# Tuning a nanobody against a Drosophila Kunitz domain protein

The starting design is a nanobody (VHH) of 118 residues, set against a short helix and nearby loops of a BPTI/Kunitz inhibitor domain-containing protein from Drosophila. All structures and effects here are model predictions, untested by experiment.

Target sequence: MKFLLTLVCLALYVAHSQAQNVCVGRPVFQVCTGGRDEGNNNIFTCRFTAMNEMWWYESGARRCNRMSYRGCGGNNNRYCSQADCQQKCRR

Starting nanobody: QVQLQESGGGLVQAGGSLRLSCAASGTLSSYFNIGWYRQAPGKERELVAGITSDGGTAYADSVKSRFTISRDNAKNTVYLQMNSLKPEDTAVYYCAARLKSNLRIFYWGQGTQVTVSS

Predicted complex (target, then binder):
């Protein structure tokens, strides 16, 4: 029983690791200003670069916040993870 | 749930061609848009080409006219024909299935290395 539960837990962990978000929406140059900008989906290619979770720095609150990125455009205040946003902007 | 396996990568001289395949286990059905993405060392993963379930295609500007994406629904396979390859095309190529009804759901393949020499 416990051995089977351990194997099931390990399998679930592996499946979860494979489902990690891989970021395709990161700007080449990033800043900690400009506010929230979710971009747009104005052209067909945007549906292939949209990201369900990106992060932006709110300078007034000194906080990184989650947003969905629509795939195209937007400003350079956009990060692939909370940790990256915090490391770059929360100083 | 969809599992994806890329194949067809390898070493090729500049100007050469390769055909990548993305074979799906499970249903590669009308519920998914499929894309090819690539990642060179030290760079972010970027879109190369995408195909919707109804056959619409999109290409990155850097590969337009050189690469062609296609799908064979009977074989549950998406192909990327890569012609006129350049050294800057060197990367690990990944296919990904993306659920049309919920863009938060990504299924990624393990990747296949493409190396374009000289």

Numbering is sequential along each chain rather than by an antibody scheme. The binder's Asn33, Tyr37, Leu47, Thr52 and Ala58 gather around the helix carrying target Phe44, Thr45 and Phe48. Its Arg98 hydrogen-bonds to the backbone of target Arg47 and Ala50, while its framework covers target Val22, Val24 and Arg26.

Each trial makes substitutions in the template, the best binder so far, and is judged against it. Target residues are always identified as such.

## Asparagine in place of Ile51, leucine in place of Ala58

Any binding penalty from these CDR2 substitutions?

Result: Yes, a large predicted penalty, and the template stays. No reliable pose emerges. Ala58 rests against target Phe44, Thr45 and Phe48, where leucine may be too bulky, though a polar residue at 51 could also unsettle the loop.

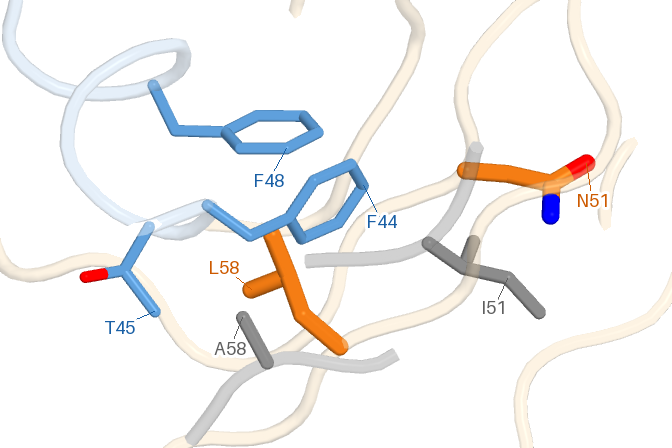
Leucine at 58 and asparagine at 51 near target Phe44, Thr45 and Phe48, with old side chains gray, new ones orange and target residues blue. In every panel, a dashed line is a polar contact in that particular model; the text goes by what most predictions agree on, which may be fewer bonds.

## Serine in place of Gly56, leucine in place of Phe106

Up, down or flat: binding after these CDR2 and CDR3 substitutions?

Result: Flat, by prediction, so neither is kept. Ser56 leans on target Phe44, which glycine only grazed, while Leu106 gives up a faint touch on target Ala50. Both changes may be minor, or they may cancel.

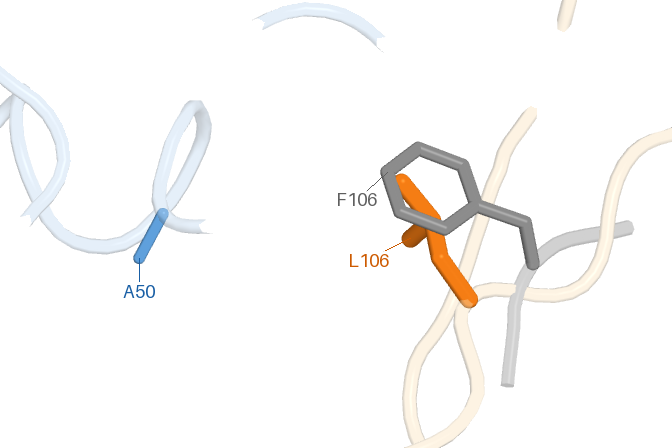
Leucine in place of Phe106, with target Ala50.

## Leucine in place of Gly56, threonine in place of Arg98

Can this variant out-bind the template?

Result: No, it is predicted to fall short and is dropped. Its placement becomes uncertain. Threonine is probably too short to replace the hydrogen bonds from Arg98 to the target backbone, and leucine may also crowd CDR2.

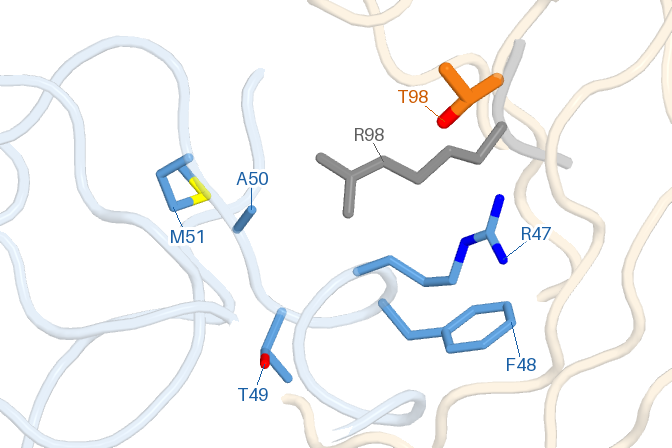
Threonine in place of Arg98, with target Arg47 through Met51.

## Aspartate in place of Asn33, arginine in place of Thr57

How would you describe the impact of this CDR1 and CDR2 pair on binding?

Result: Positive, the model suggests, and this becomes the template. Asp33 keeps asparagine's contact with target Phe48 and adds a salt bridge to target Arg47. The binder's Thr52, Arg98 and Leu103 also gain packing. Arg57, like threonine, only brushes target Phe44, so the charge pairing is the likelier cause.

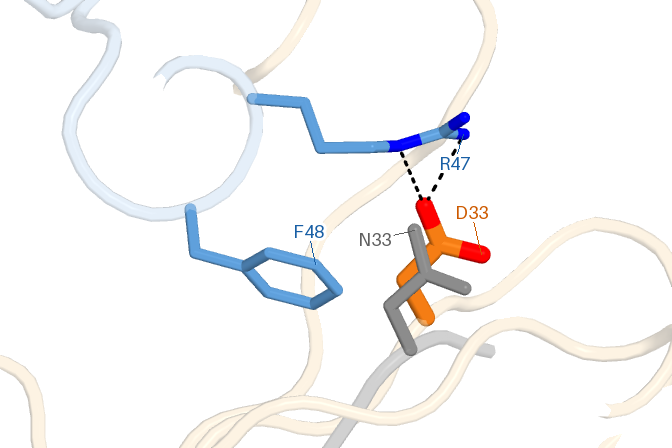
Aspartate in place of Asn33, with target Arg47 and Phe48.

## Tryptophan in place of Asp33, leucine in place of Ile34

If these CDR1 substitutions were adopted, would they be worth keeping?

Result: No, predicted binding declines sharply, and no dependable pose remains. Tryptophan removes the charge facing target Arg47 and may overfill the space beside target Phe48. The share due to Leu34 is unknown.

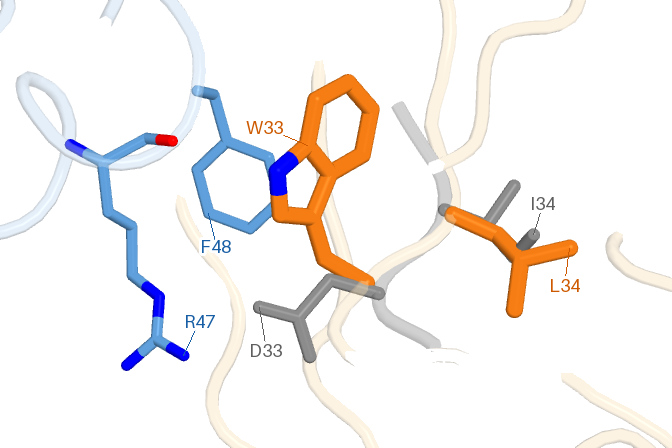
Tryptophan at 33 and leucine at 34, laid onto the earlier pose, with target Arg47 and Phe48.

## Asparagine in place of Gly50, alanine in place of Leu103

What is the net effect on binding of these CDR2 and CDR3 substitutions?

Result: A large predicted loss, leaving the template unchanged. The model cannot place this binder with confidence. Gly50 lies beside target Phe48, perhaps without room for a side chain, and alanine trims away the leucine that touched target Ala50.

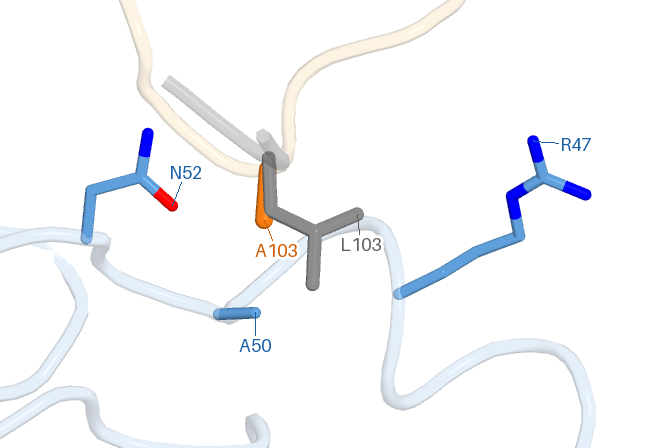
Alanine in place of Leu103, with target Arg47, Ala50 and Asn52.

## Glutamine in place of Thr52, phenylalanine in place of Ala58

Any binding penalty from this CDR2 pair?

Result: Yes, a heavy one in the model, so both are discarded. No convincing complex forms. Thr52 meets target Phe44 and Arg47, and Ala58 meets the same helix, so longer side chains plausibly hold it away.

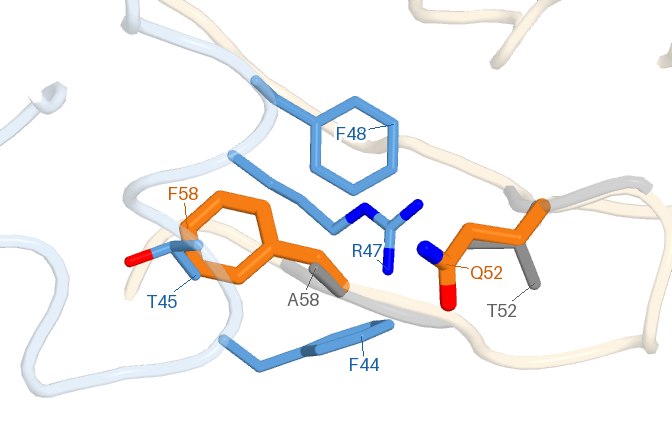
Glutamine at 52 and phenylalanine at 58, laid onto the earlier pose, with target Phe44, Thr45, Arg47 and Phe48.

## Tyrosine in place of Thr52, isoleucine in place of Ala58

Does binding go up, go down or stay flat?

Result: Far down, as computed, and the template stands. The pose is again unresolved. Tyrosine and isoleucine suit an aromatic patch chemically, but together they probably exceed the space beside target Phe44 and Phe48.

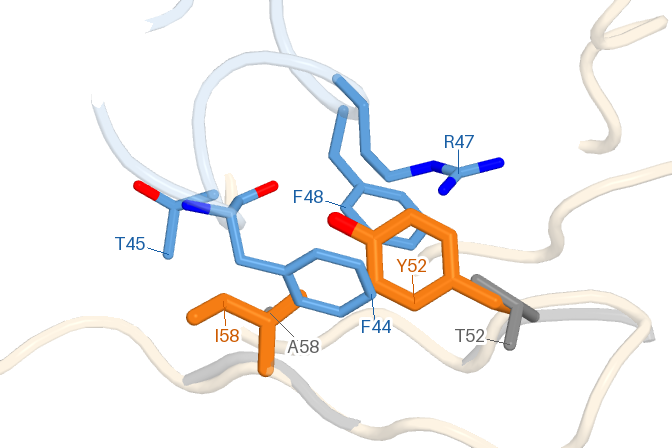
Tyrosine at 52 and isoleucine at 58, laid onto the earlier pose, with target Phe44, Thr45, Arg47 and Phe48.

## Tyrosine in place of Phe32, arginine in place of Phe106

Can this CDR1 and CDR3 variant out-bind the template?

Result: Yes, it is predicted to, and it becomes the template. Neither phenylalanine held a steady contact. Tyr32 now lies against target Arg47 and hydrogen-bonds to it, while Arg106 donates hydrogen bonds to the backbone of target Arg47 and Ala50.

These polar contacts seem to outweigh the costs of a shifted pose. Arg98 loses its hold on target Phe48 and Ala50 and nears the like charge of target Arg47, and Leu103 leaves target Ala50.

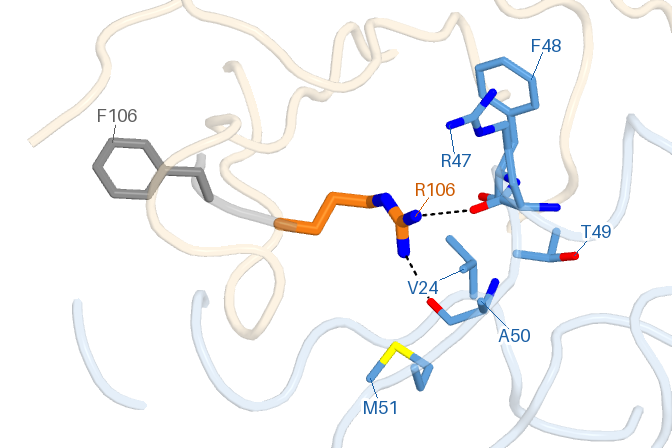
Arginine in place of Phe106, with the old binder laid onto the new pose beside target Val24 and Arg47 through Met51.

## Valine in place of Ile51, aspartate in place of Arg98

How would you describe the impact of this pair on binding?

Result: Strongly negative in the model, so it is dropped. An acid might seem a good partner for target Arg47, but Asp98 makes no lasting contact and cannot donate arginine's hydrogen bond to the backbone. The pose moves, Val51 loses a marginal contact, Tyr32 leaves target Arg47 and Arg104 leaves target Asn52.

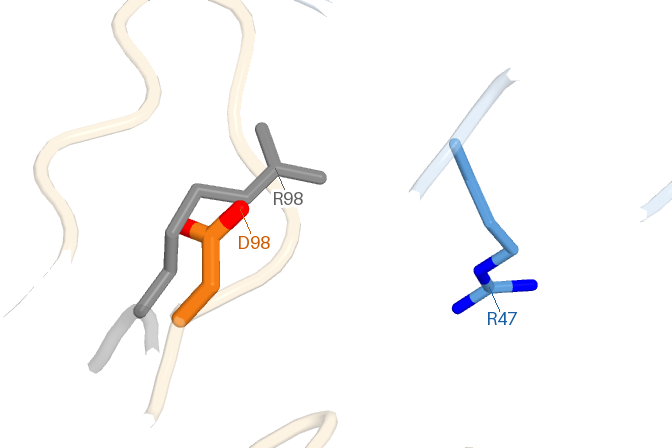
Aspartate in place of Arg98, with target Arg47.

## Serine in place of Thr52, isoleucine in place of Tyr59

Would these CDR2 substitutions be worth keeping?

Result: Yes, predicted binding improves, and both enter the template. Ser52 keeps threonine's contact with target Phe44 but not with target Arg47, and Ile59 loses a light touch on target Thr45. The contacts do not explain the gain, though a smaller residue at 52 may ease the fit.

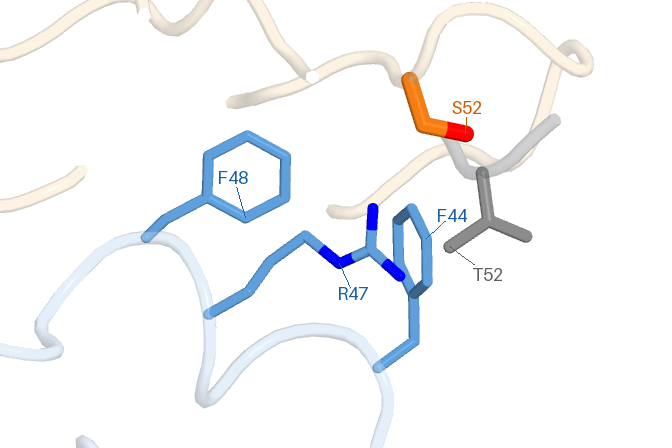
Serine in place of Thr52, with target Phe44, Arg47 and Phe48.

## Valine in place of Ser52, serine in place of Arg104

What is the net effect on binding?

Result: A predicted loss, and the template holds. Val52 reaches target Arg47 and Phe48 as well as Phe44, yet more contact need not mean a better fit. Valine may crowd the helix, or the cost may come from Ser104, which hardly reaches target Asn52 where arginine lay against it.

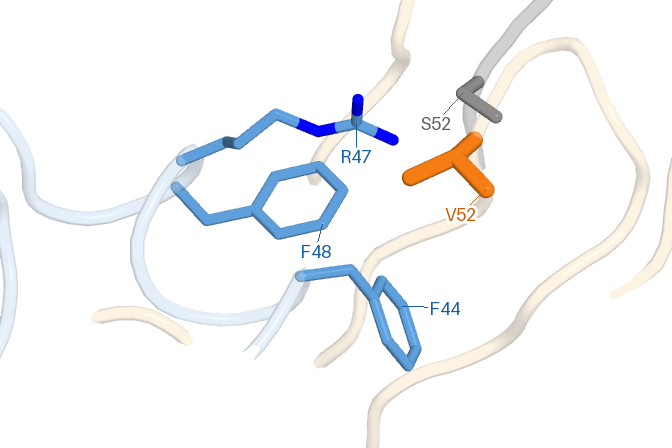
Valine in place of Ser52, with target Phe44, Arg47 and Phe48.

## Alanine in place of Gly50, proline in place of Arg106

Any binding penalty from these substitutions?

Result: Yes, a large one is computed, and neither is kept. Proline cannot supply arginine's hydrogen bonds to the target backbone. The new alanine presses on target Phe44 and Phe48, while Ala58 loses target Thr45 and Phe48, as though one methyl group wedges the surfaces apart.

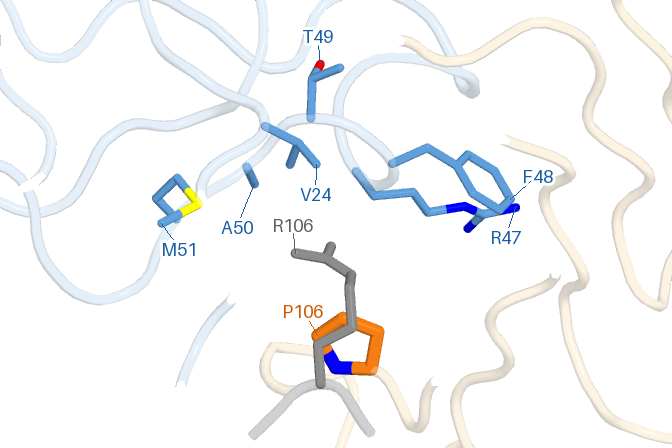
Proline in place of Arg106, with target Val24 and Arg47 through Met51.

## Asparagine in place of Arg57, arginine in place of Tyr107

Up, down or flat: binding after this CDR2 and CDR3 pair?

Result: Down, by prediction, so the template remains. Position 57 stays peripheral. Tyr107 covered target Ala19, a nonpolar contact suited to a ring, whereas arginine only skims target His16 and Gln20. The pose shifts, and new contacts from binder Leu47 and Arg98 apparently fail to offset losses at Tyr32, Ser52 and Arg106.

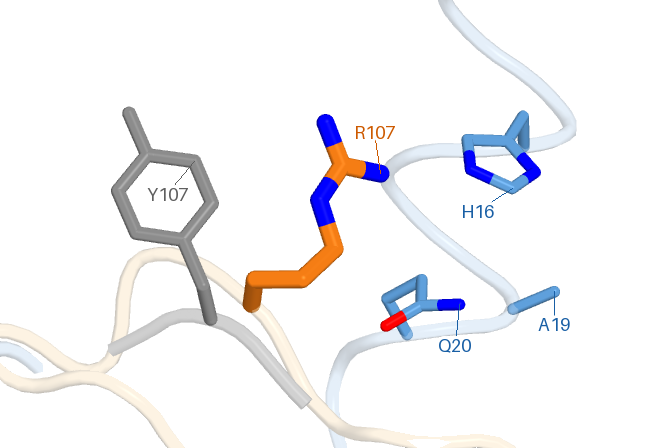
Arginine in place of Tyr107, with target His16, Ala19 and Gln20.

## Methionine in place of Tyr32, glycine in place of Ala58

Can this variant out-bind the template?

Result: No, the prediction is roughly a tie, so it is not adopted. Met32 and Arg98 let go of target Arg47, and Gly58 only grazes the helix, while binder Leu47 gains target Thr45. The tie suggests that Tyr32 is dispensable and that position 58 tolerates shrinking.

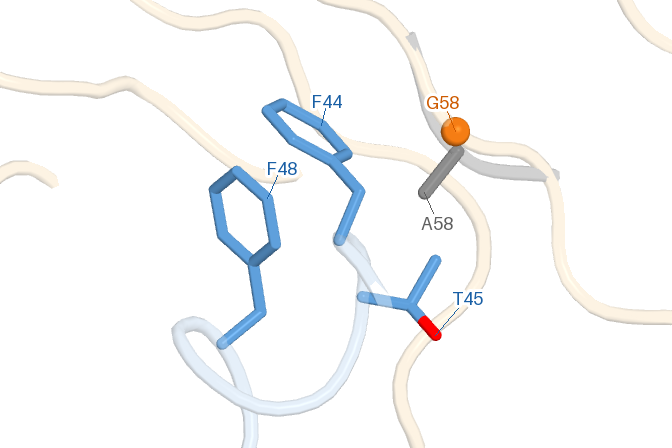
Glycine in place of Ala58, with target Phe44, Thr45 and Phe48.

## Leucine in place of Arg57, asparagine in place of Ala58

How would you describe the impact of these CDR2 neighbors on binding?

Result: Very negative, as modelled, and both are discarded. No trustworthy pose is found. Arg57 scarcely meets the target, so suspicion falls on asparagine, which brings bulk and polarity against target Phe44 and Phe48.

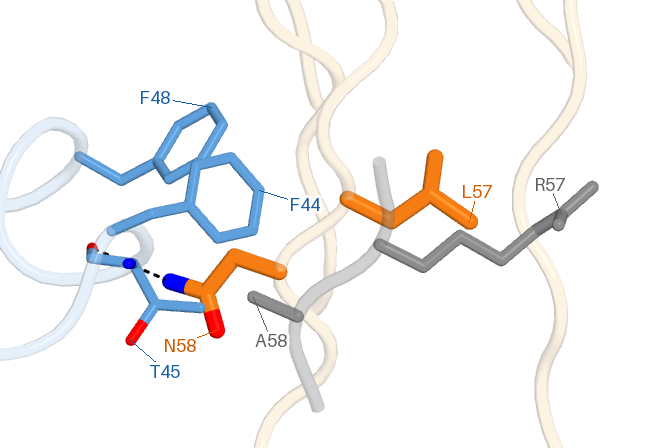
Asparagine at 58 and leucine at 57, with target Phe44, Thr45 and Phe48.

## Arginine in place of Ile51, isoleucine in place of Ala58

Would this CDR2 pair be worth keeping?

Result: No, predicted binding declines. Arg51, like isoleucine, only brushes target Phe48. Ile58 retains target Thr45 and Phe48 but loses Phe44, and Lys100 replaces Tyr32 against target Arg47. A larger residue can evidently sit at 58, though it probably fits less well.

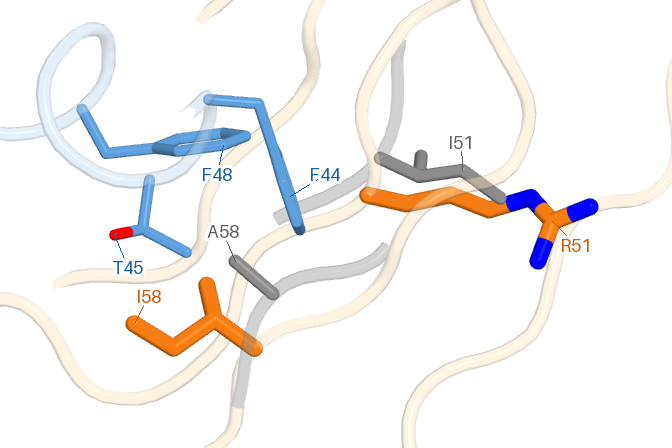
Isoleucine at 58 and arginine at 51, with target Phe44, Thr45 and Phe48.

## Threonine in place of Ile34, alanine in place of Gly35

What is the net effect on binding of these CDR1 substitutions?

Result: A loss in the model, so neither is carried forward. Thr34 stays marginal to the interface, while Ala35 presses on target Phe48, which glycine only skirted. The methyl may crowd that ring, or threonine may weaken the nanobody's core.

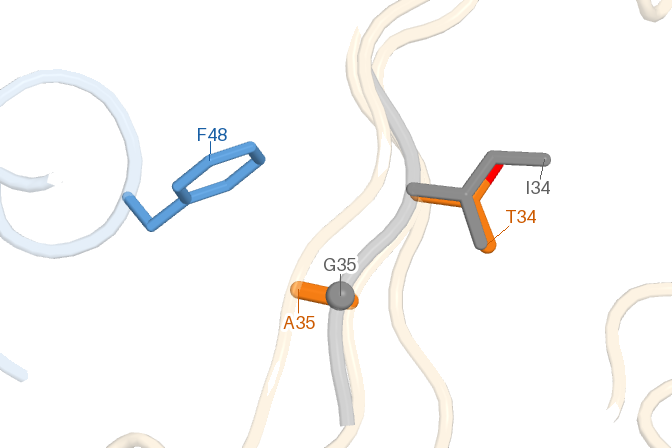
Alanine at 35 and threonine at 34, with target Phe48.

## Valine in place of Tyr32, tyrosine in place of Arg106

Any binding penalty from this CDR1 and CDR3 pair?

Result: Yes, a large predicted penalty, and the template stays. Val32 loses target Arg47. Tyr106 rests on target Val24 and Met51 and hydrogen-bonds to the backbone of target Phe48 and Ala50, but the pose shifts, parting Ser52 from target Phe44 and Tyr107 from target Ala19. Since losing Tyr32 was tolerated earlier, Tyr106 is the likelier cause.

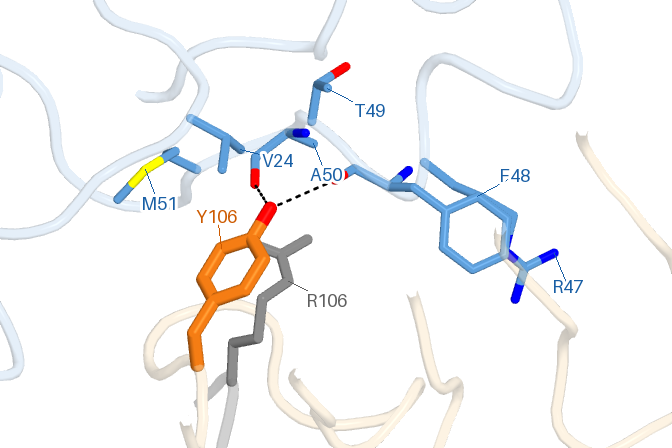
Tyrosine in place of Arg106, with target Val24 and Arg47 through Met51.

## The final design

The best design carries Tyr32, Asp33, Ser52, Arg57, Ile59 and Arg106. It has a confidently modelled interface and is predicted to bind far better than the start.

Final nanobody: QVQLQESGGGLVQAGGSLRLSCAASGTLSSYYDIGWYRQAPGKERELVAGISSDGGRAIADSVKSRFTISRDNAKNTVYLQMNSLKPEDTAVYYCAARLKSNLRIRYWGQGTQVTVSS

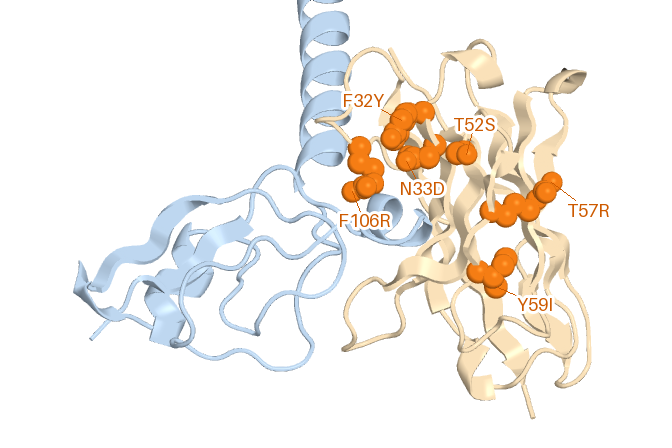
The whole final complex, with the target pale blue, the binder pale orange and side chains that differ from the start as orange spheres.

## What this target wants

Because substitutions came in pairs, preferences at single positions are inferences. The predictions favor small binder residues around target Phe44 and Phe48: glycine at 35 and 50, serine at 52, and alanine or glycine at 58. Every variant that enlarges one of these fares worse.

Around target Arg47, they favor arginines at 98 and 106, long donors that reach the backbone, and aspartate at 33, although the final model shows it packing without the earlier salt bridge. Tyr32 seems optional.

The binder's Tyr37, Glu44, Arg45, Leu47 and Trp108 provide framework contacts and are never varied, while Arg104 and Tyr107 cover target Asn52 and Ala19. The predictions favor keeping these, and avoiding both bulk against the target's aromatic helix and the loss of either arginine that bonds to its backbone.